User: The target is a secondary thiamine-phosphate synthase enzyme, with this sequence: MLKEGKTKVYTEYLTFNTKNRRELVRITERVQEAVRKSGIQEGLCLVSAMHLTASVFIQDDEEGLHQDIWDWLEKLAPFRSDYRHHLTGEDNGDAHLKNLLTHLQVVLPVTEGRLDLGPWQEIFYAEYDGQRPKRVVIKILGI

The starting design is a 65-residue minibinder: NWHRRMVEQQLERWKAEARMLKRVRAAAQEGGQTEAAAVLSQIVDNTETSIEELQDFLDHHDFDS

Predicted structure:
Amino acid sequence: MLKEGKTKVYTEYLTFNTKNRRELVRITERVQEAVRKSGIQEGLCLVSAMHLTASVFIQDDEEGLHQDIWDWLEKLAPFRSDYRHHLTGEDNGDAHLKNLLTHLQVVLPVTEGRLDLGPWQEIFYAEYDGQRPKRVVIKILGI
Amino acid sequence: NWHRRMVEQQLERWKAEARMLKRVRAAAQEGGQTEAAAVLSQIVDNTETSIEELQDFLDHHDFDS
């Protein structure tokens, strides 16, 4: 089905300051509200972490799976004191690797004025080095 | 190794996504939609950087430790 119109761009920022160092925050409703406010009916929605120590991804909102994700991330990118990155005075080498494994952003379809998500799909902000302010940008492009 | 395979599948997904986004960008450019093309370029650049970094991780990580 072909739809035509003048292209619009909408930008919104979300701010996080998580209680825990590691945290999964479901943000689907906040992104859906940004899509609604944009008035964009057909297009793409970028949701991007603005820090290399956090990620945005799509996954099932099931607690057991979330624990499996943390176990998986910890196995591949364990928290430890001896990363070479720590020679800069930082202590977050694992968070950088966890970001690298899970990407900092997603691009989602907007259809008929809403996020066009499949079954069980939720948007998560994944915090790997929290307890400090961070931002996510939502950028919606479409007609 | 199951962990290696999962990382490989993620990398292939990101590569496929980048290829599709480049096609959408080309269509926007052909249609004269320069602001849309600029946004798509930012998305593609971020994705290609992530692909390069994950490929480097895959090439150097010891999955058997």

How does it sit on the target?

Reply: It is largely helical and has no reliably predicted position on the target. All structures and binding effects here are computed, so experiments might show something different. Each mutant is compared with the incumbent, the best design so far.

User: What happens with E53D, L54I and F57V in the binder's second helix?

Reply: The predicted effect is negative. These replacements shorten an acid, shrink an aromatic side chain and add two beta-branched residues, which generally suit helices poorly. Neither design docks convincingly, so contacts cannot explain the difference. The starting design stays.

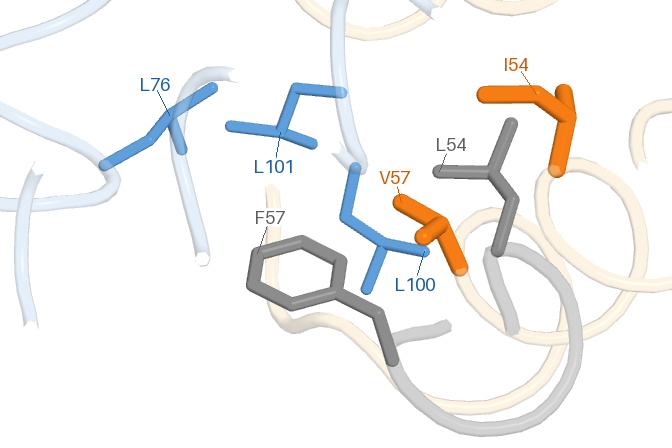
F57V and L54I near target Leu76, Leu100 and Leu101, with old side chains gray, new ones orange and target residues blue. Throughout, dashed lines are the polar contacts of just the one model drawn; the description keeps to bonds found in a majority of the models.

User: What about Q33E, in the loop between the helices?

Reply: The predicted effect is neutral. The new glutamate hydrogen-bonds to target Thr7, whereas the starting design has no dependable placement. A carboxylate is a natural partner for threonine, but the replacement brings no clear advantage and is not kept.

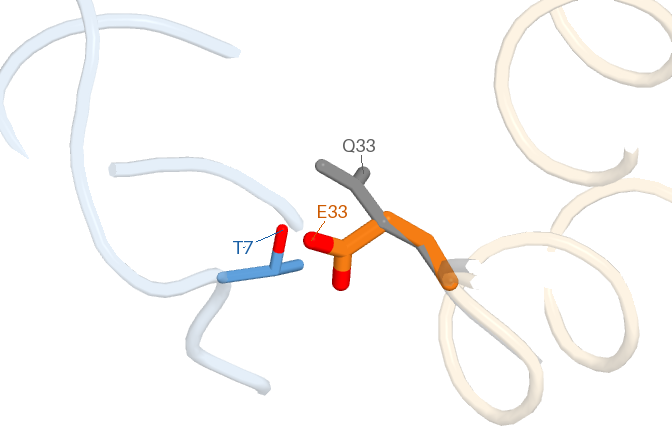
Q33E beside target Thr7.

User: And W14R, in the first helix?

Reply: It is predicted to strengthen binding. The design now takes a definite position, with Arg14 hydrogen-bonding to the backbone of target Leu100 and Leu101 and resting against target His103. Those leucines end a helix, where backbone carbonyls are often free. Arginine's long reach and positive charge probably suit them better than tryptophan's rigid rings. This mutant becomes the incumbent.

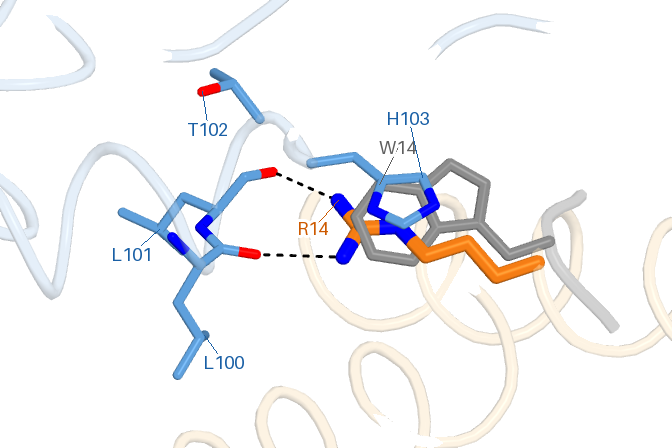
W14R with target Leu100, Leu101 and His103.

User: What do H3Y, M6Q and Q33E do together?

Reply: They give a predicted gain. In the first helix, Tyr3 keeps the histidine's contacts with target Lys75 and Leu76 and also reaches target Trp72, plausibly through its larger ring. Gln6 lies against that tryptophan, as the methionine did. Glu33 turns a glancing contact with target Thr7 into a hydrogen bond. The credit cannot be divided, and all three carry forward.

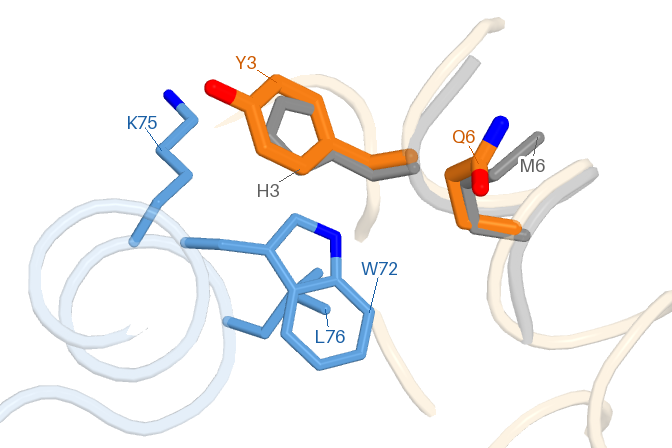
H3Y and M6Q with target Trp72, Lys75 and Leu76.

User: How do N46F, S50Y and E53D fare in the second helix?

Reply: They are expected to hurt. Phe46 trades the asparagine's hydrogen bond to target Gln105 for contact with that residue and target Leu104. Tyr50 replaces the serine's hydrogen bond to target His103 with bonds to the backbone there and at target Leu100, which Asp53 still touches. Meanwhile, binder Arg14 loses its backbone bonds and binder Thr47 its bond to Gln105. The rings may crowd this polar network, and the incumbent stands.

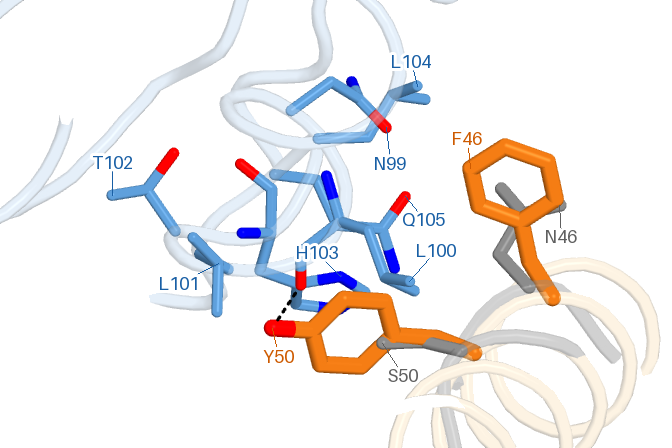
S50Y and N46F with target Leu100, His103, Leu104 and Gln105.

User: What about E53A alone?

Reply: That is a predicted loss, so Glu53 stays. Alanine touches target Leu100 just as glutamate does, which leaves the cause unclear. Either length or charge could matter.

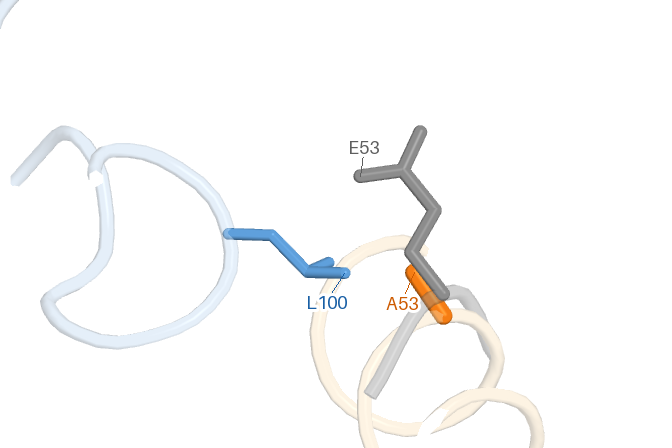
E53A beside target Leu100.

User: And E53M?

Reply: It is predicted to weaken binding and is dropped. Methionine also meets target Leu100, so a long, hydrophobic side chain is not enough. Both uncharged substitutes fall short, suggesting a role for the carboxylate, although no contact shows one.

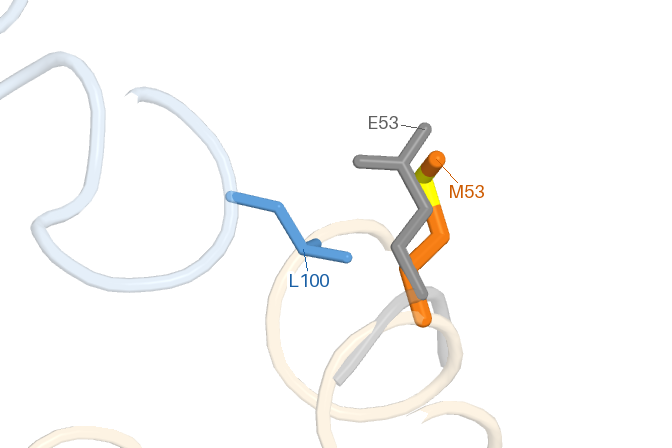
E53M beside target Leu100.

User: What comes of R14L, S50Q and L54A?

Reply: A large predicted loss, with no trustworthy docking left. In the incumbent, Arg14 bonds to the target backbone, Ser50 bonds to target His103, and Leu54 nestles against target Leu100 and Leu101. Leucine's side chain cannot donate hydrogen bonds, glutamine needs more room than serine, and alanine covers less surface. Any of these could contribute, and none is kept.

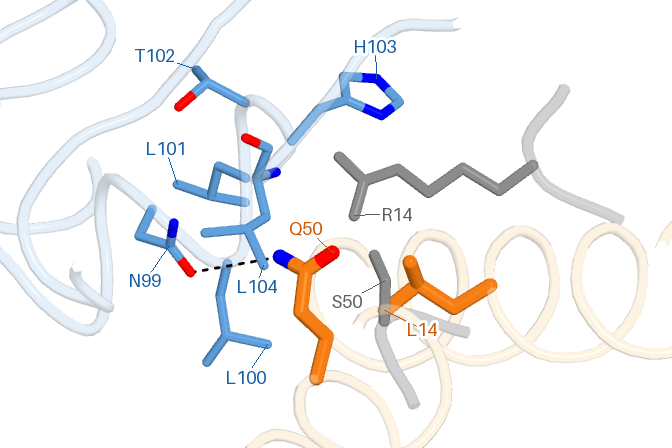
S50Q and R14L with target Leu100, Leu101 and His103.

User: How does R14Q do by itself?

Reply: The predicted effect is strongly negative. Without Arg14 holding the backbone of target Leu100 and Leu101, the binder's placement becomes uncertain. Glutamine can donate hydrogen bonds but is shorter and neutral, so polarity alone seems insufficient. Arginine stays.

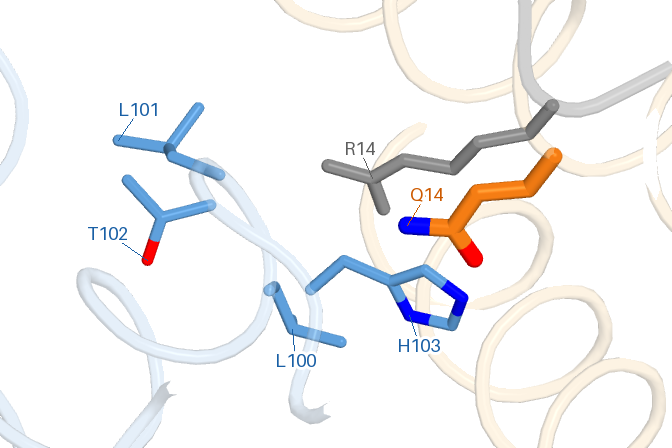
R14Q with target Leu100, Leu101 and His103.

User: What about W2L, at the start of the first helix?

Reply: It is expected to help. Binder Trp2 leans on target Trp72, while Leu2 makes no lasting contact with the target. However, binder Gln6 gains a hydrogen bond to Trp72, perhaps because removing the bulky rings lets it settle into place. This mutant is the new incumbent.

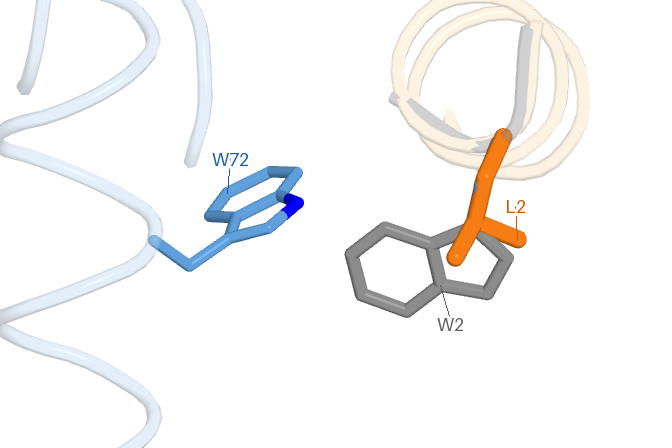
W2L beside target Trp72.

User: What do Y3F and E17Y do?

Reply: They are predicted to weaken binding sharply. In the incumbent, Tyr3 lies across target Trp72, Lys75 and Leu76, and Glu17, farther along the first helix, only grazes target Val107. The mutant has no settled position. The missing hydroxyl at 3, the swap of an acid for a ring at 17, or both could be responsible. Neither is retained.

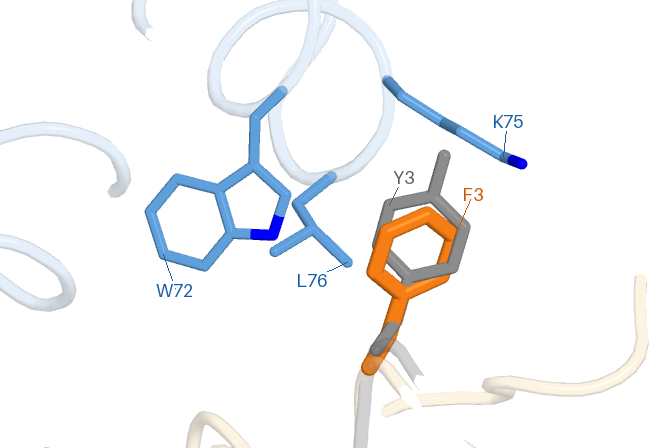
Y3F with target Trp72, Lys75 and Leu76.

User: And Q10R with E30A, both in the first helix?

Reply: Predicted binding is essentially unchanged. Gln10 just brushes target Leu101, whereas Arg10 hydrogen-bonds to its backbone, and position 30 has no persistent contact either way. Binder Asn46 and Phe57 gain contacts with target Gln105 and Leu76, respectively. But binder Arg14 loses its bond to Leu101, and binder Ser50 its bond to target His103. The gains and losses appear to cancel, and the incumbent remains.

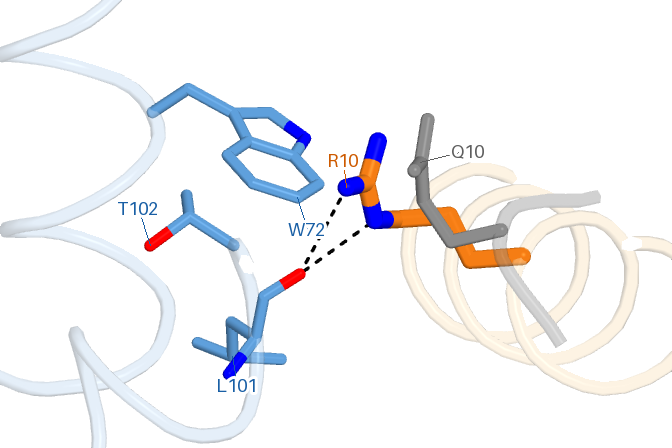
Q10R with target Trp72, Leu101 and Thr102.

User: What happens with R4E and I43A?

Reply: The pair brings a predicted gain and carries forward. Position 4 stays off the interface. In the second helix, Ala43 keeps the isoleucine's contact with target Leu46 and its backbone bond to target Gln105, but gives up target Val107. Binder Leu21 now meets that valine, and binder Glu17 hydrogen-bonds to target His103 and Gln105, although binder Ser50 rests less closely on His103. The smaller residue may let the first helix approach, but the charge reversal at 4 could also contribute.

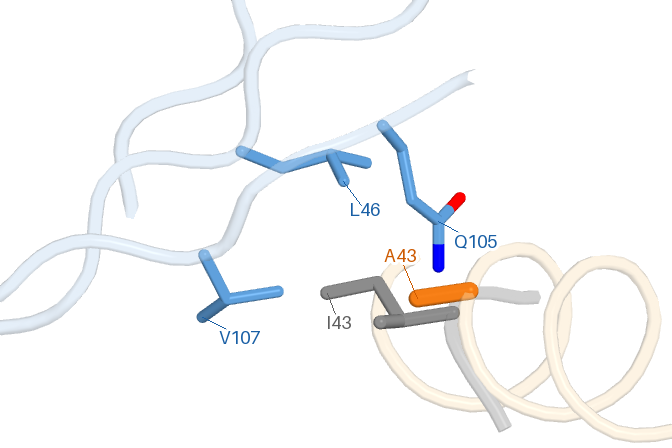
I43A with target Leu46, Gln105 and Val107.

User: How does R14H fare?

Reply: It is expected to hurt badly, and Arg14 stays. The arginine's grip on the backbone of target Leu100 and Leu101 gives way to an uncertain placement. Histidine is shorter and usually neutral. Like the tryptophan, leucine and glutamine seen here, it lacks the combination of reach and positive charge that this spot seems to need.

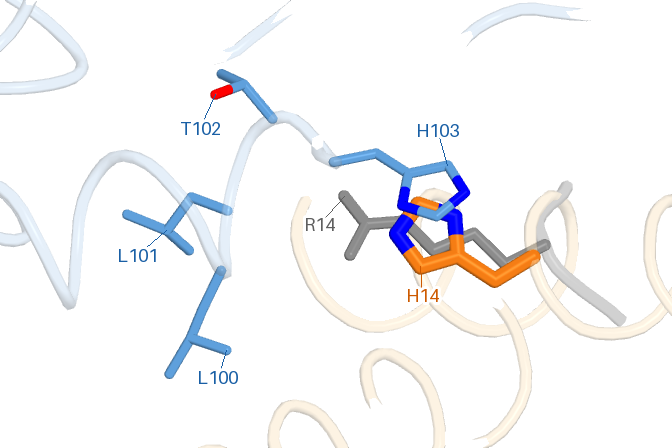
R14H with target Leu100, Leu101 and His103.

User: What about M20F and V24Q, later in the first helix?

Reply: The predicted effect is positive. Met20 has no stable contact, but Phe20 lies against target Leu44 and Val107, and Gln24 keeps the valine's contact with Leu44. A broad ring suits these hydrophobic strand residues and is a plausible source of the gain, though neither replacement is tested alone. Both join the incumbent.

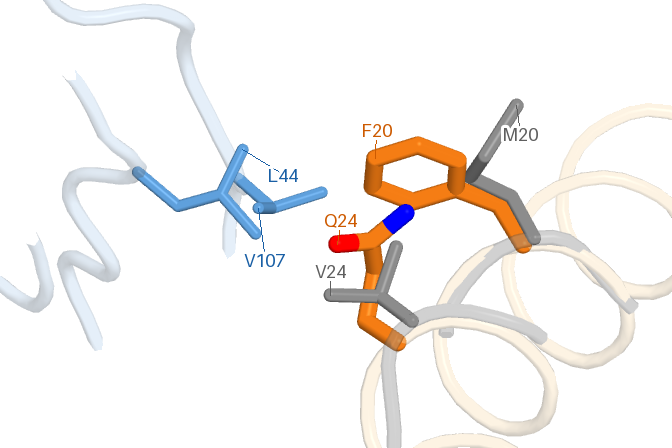
M20F and V24Q with target Leu44 and Val107.

User: And H61Q, in the binder's tail?

Reply: That gives a large predicted loss. His61 sits against target Leu76, which Gln61 scarcely reaches. A flat ring may cover the leucine better than a flexible amide, although this small contact change hardly explains so steep a drop. Histidine stays.

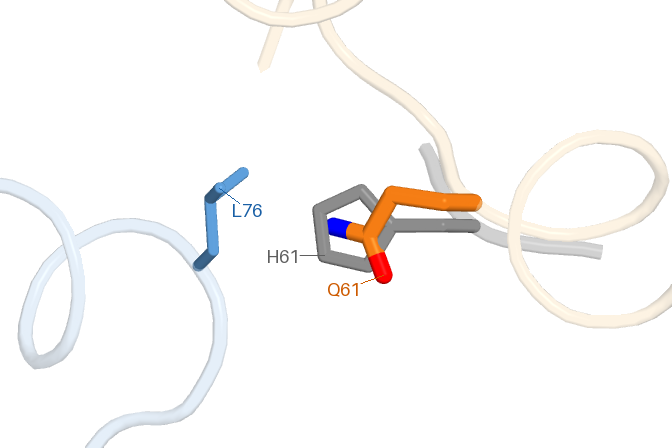
H61Q beside target Leu76.

User: What do Y3K, Q6M and F20A do?

Reply: They are predicted to weaken binding greatly, and the mutant cannot be placed reliably. They remove the ring over target Trp72, Lys75 and Leu76, the amide that bonds to Trp72, and the ring over target Leu44 and Val107. The new lysine might also repel Lys75. The individual costs are unknown, and the incumbent holds.

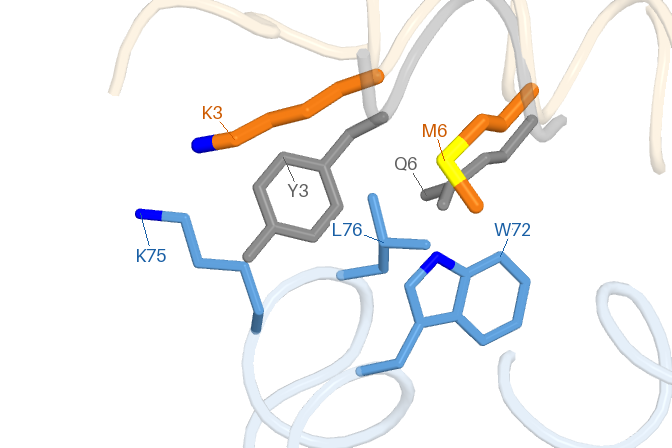
Y3K and Q6M, laid onto the earlier design's pose, with target Trp72, Lys75 and Leu76.

User: How about Y3A, A43Q and H61I?

Reply: The predicted effect is heavily negative, leaving no well-defined complex. Binder Tyr3 and His61 both contact target Leu76, and both rings are lost. Glutamine also adds polar bulk where binder Ala43 fits against target Leu46. The blame cannot be assigned to one replacement, and none carries forward.

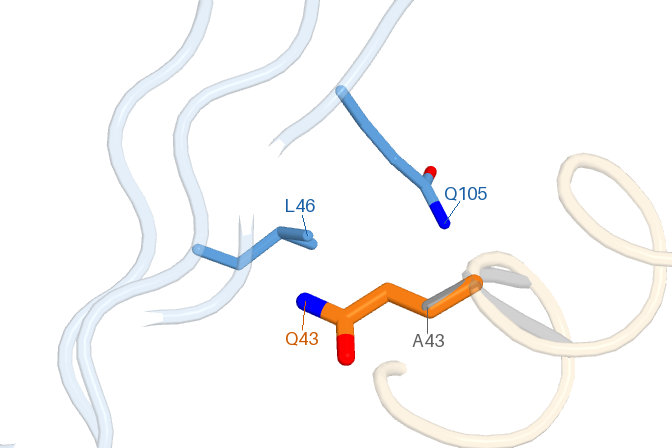
A43Q, laid onto the earlier design's pose, with target Leu46 and Gln105.

User: What does L40M do in the second helix?

Reply: It causes a large predicted loss and is discarded. Leu40 rests against target Leu141, while the mutant has no dependable docking position. Methionine is also hydrophobic, so leucine's branched shape may matter, either at the interface or within the binder's fold. The contacts do not settle which.

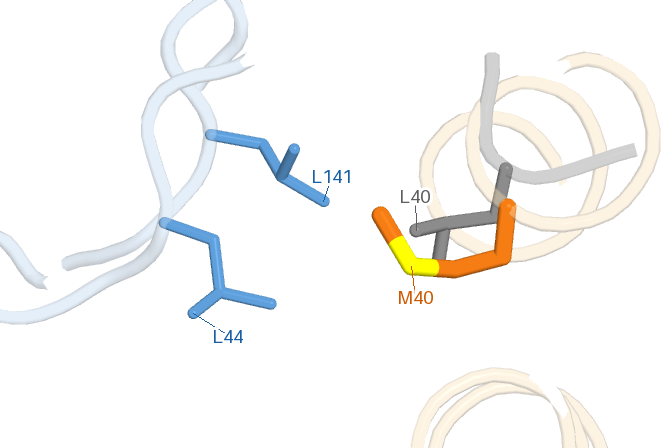
L40M with target Leu44 and Leu141.

User: Which design is best overall?

Reply: The incumbent formed by adding M20F and V24Q, which also carries W2L, H3Y, R4E, M6Q, W14R, Q33E and I43A. It is predicted to bind far better than the start, with a confidently modelled interface.

Its sequence is: NLYERQVEQQLERRKAEARFLKRQRAAAQEGGETEAAAVLSQAVDNTETSIEELQDFLDHHDFDS

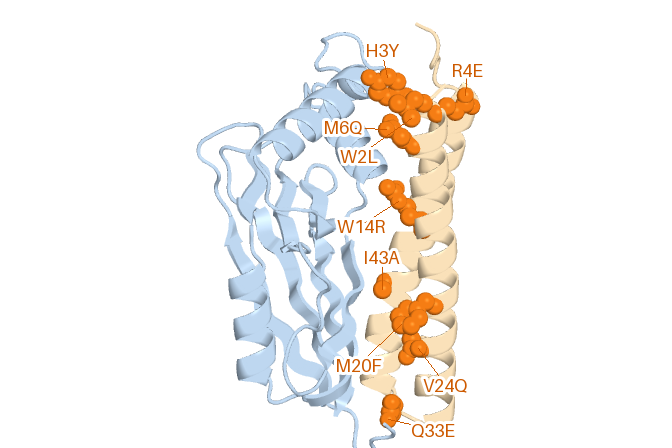
The final complex, with the target pale blue, the binder pale orange and side chains that differ from the start as orange spheres.

User: What does this target want from a binder?

Reply: The predictions favor a polar center between two largely hydrophobic patches. At the center, the clearest preference is for binder Arg14, reaching the backbone of target Leu100 and Leu101. Around it, binder Glu17, Asn46, Thr47 and Ser50 hydrogen-bond to target His103 or Gln105. Binder Glu53 outperforms alanine and methionine beside Leu100.

On one side, the favored design covers target Trp72, Lys75 and Leu76 with binder Tyr3, bonds to Trp72 through Gln6, and sets His61 against Leu76. Binder Val7, Leu54 and Phe57 add hydrophobic contact with target Leu101. On the other side, binder Phe20 and Leu21 meet target Val107, a small Ala43 fits against target Leu46, and Leu40 meets target Leu141. Binder Glu33 adds a bond to target Thr7.

The predictions argue against replacing binder Arg14, Leu40, Glu53 or His61 with the alternatives tried, and against tryptophan at 2. Rings at 46 and 50, or losing Tyr3, also look unfavorable, though that evidence comes only from combined replacements. A new contact is most promising when it leaves the central hydrogen bonds intact.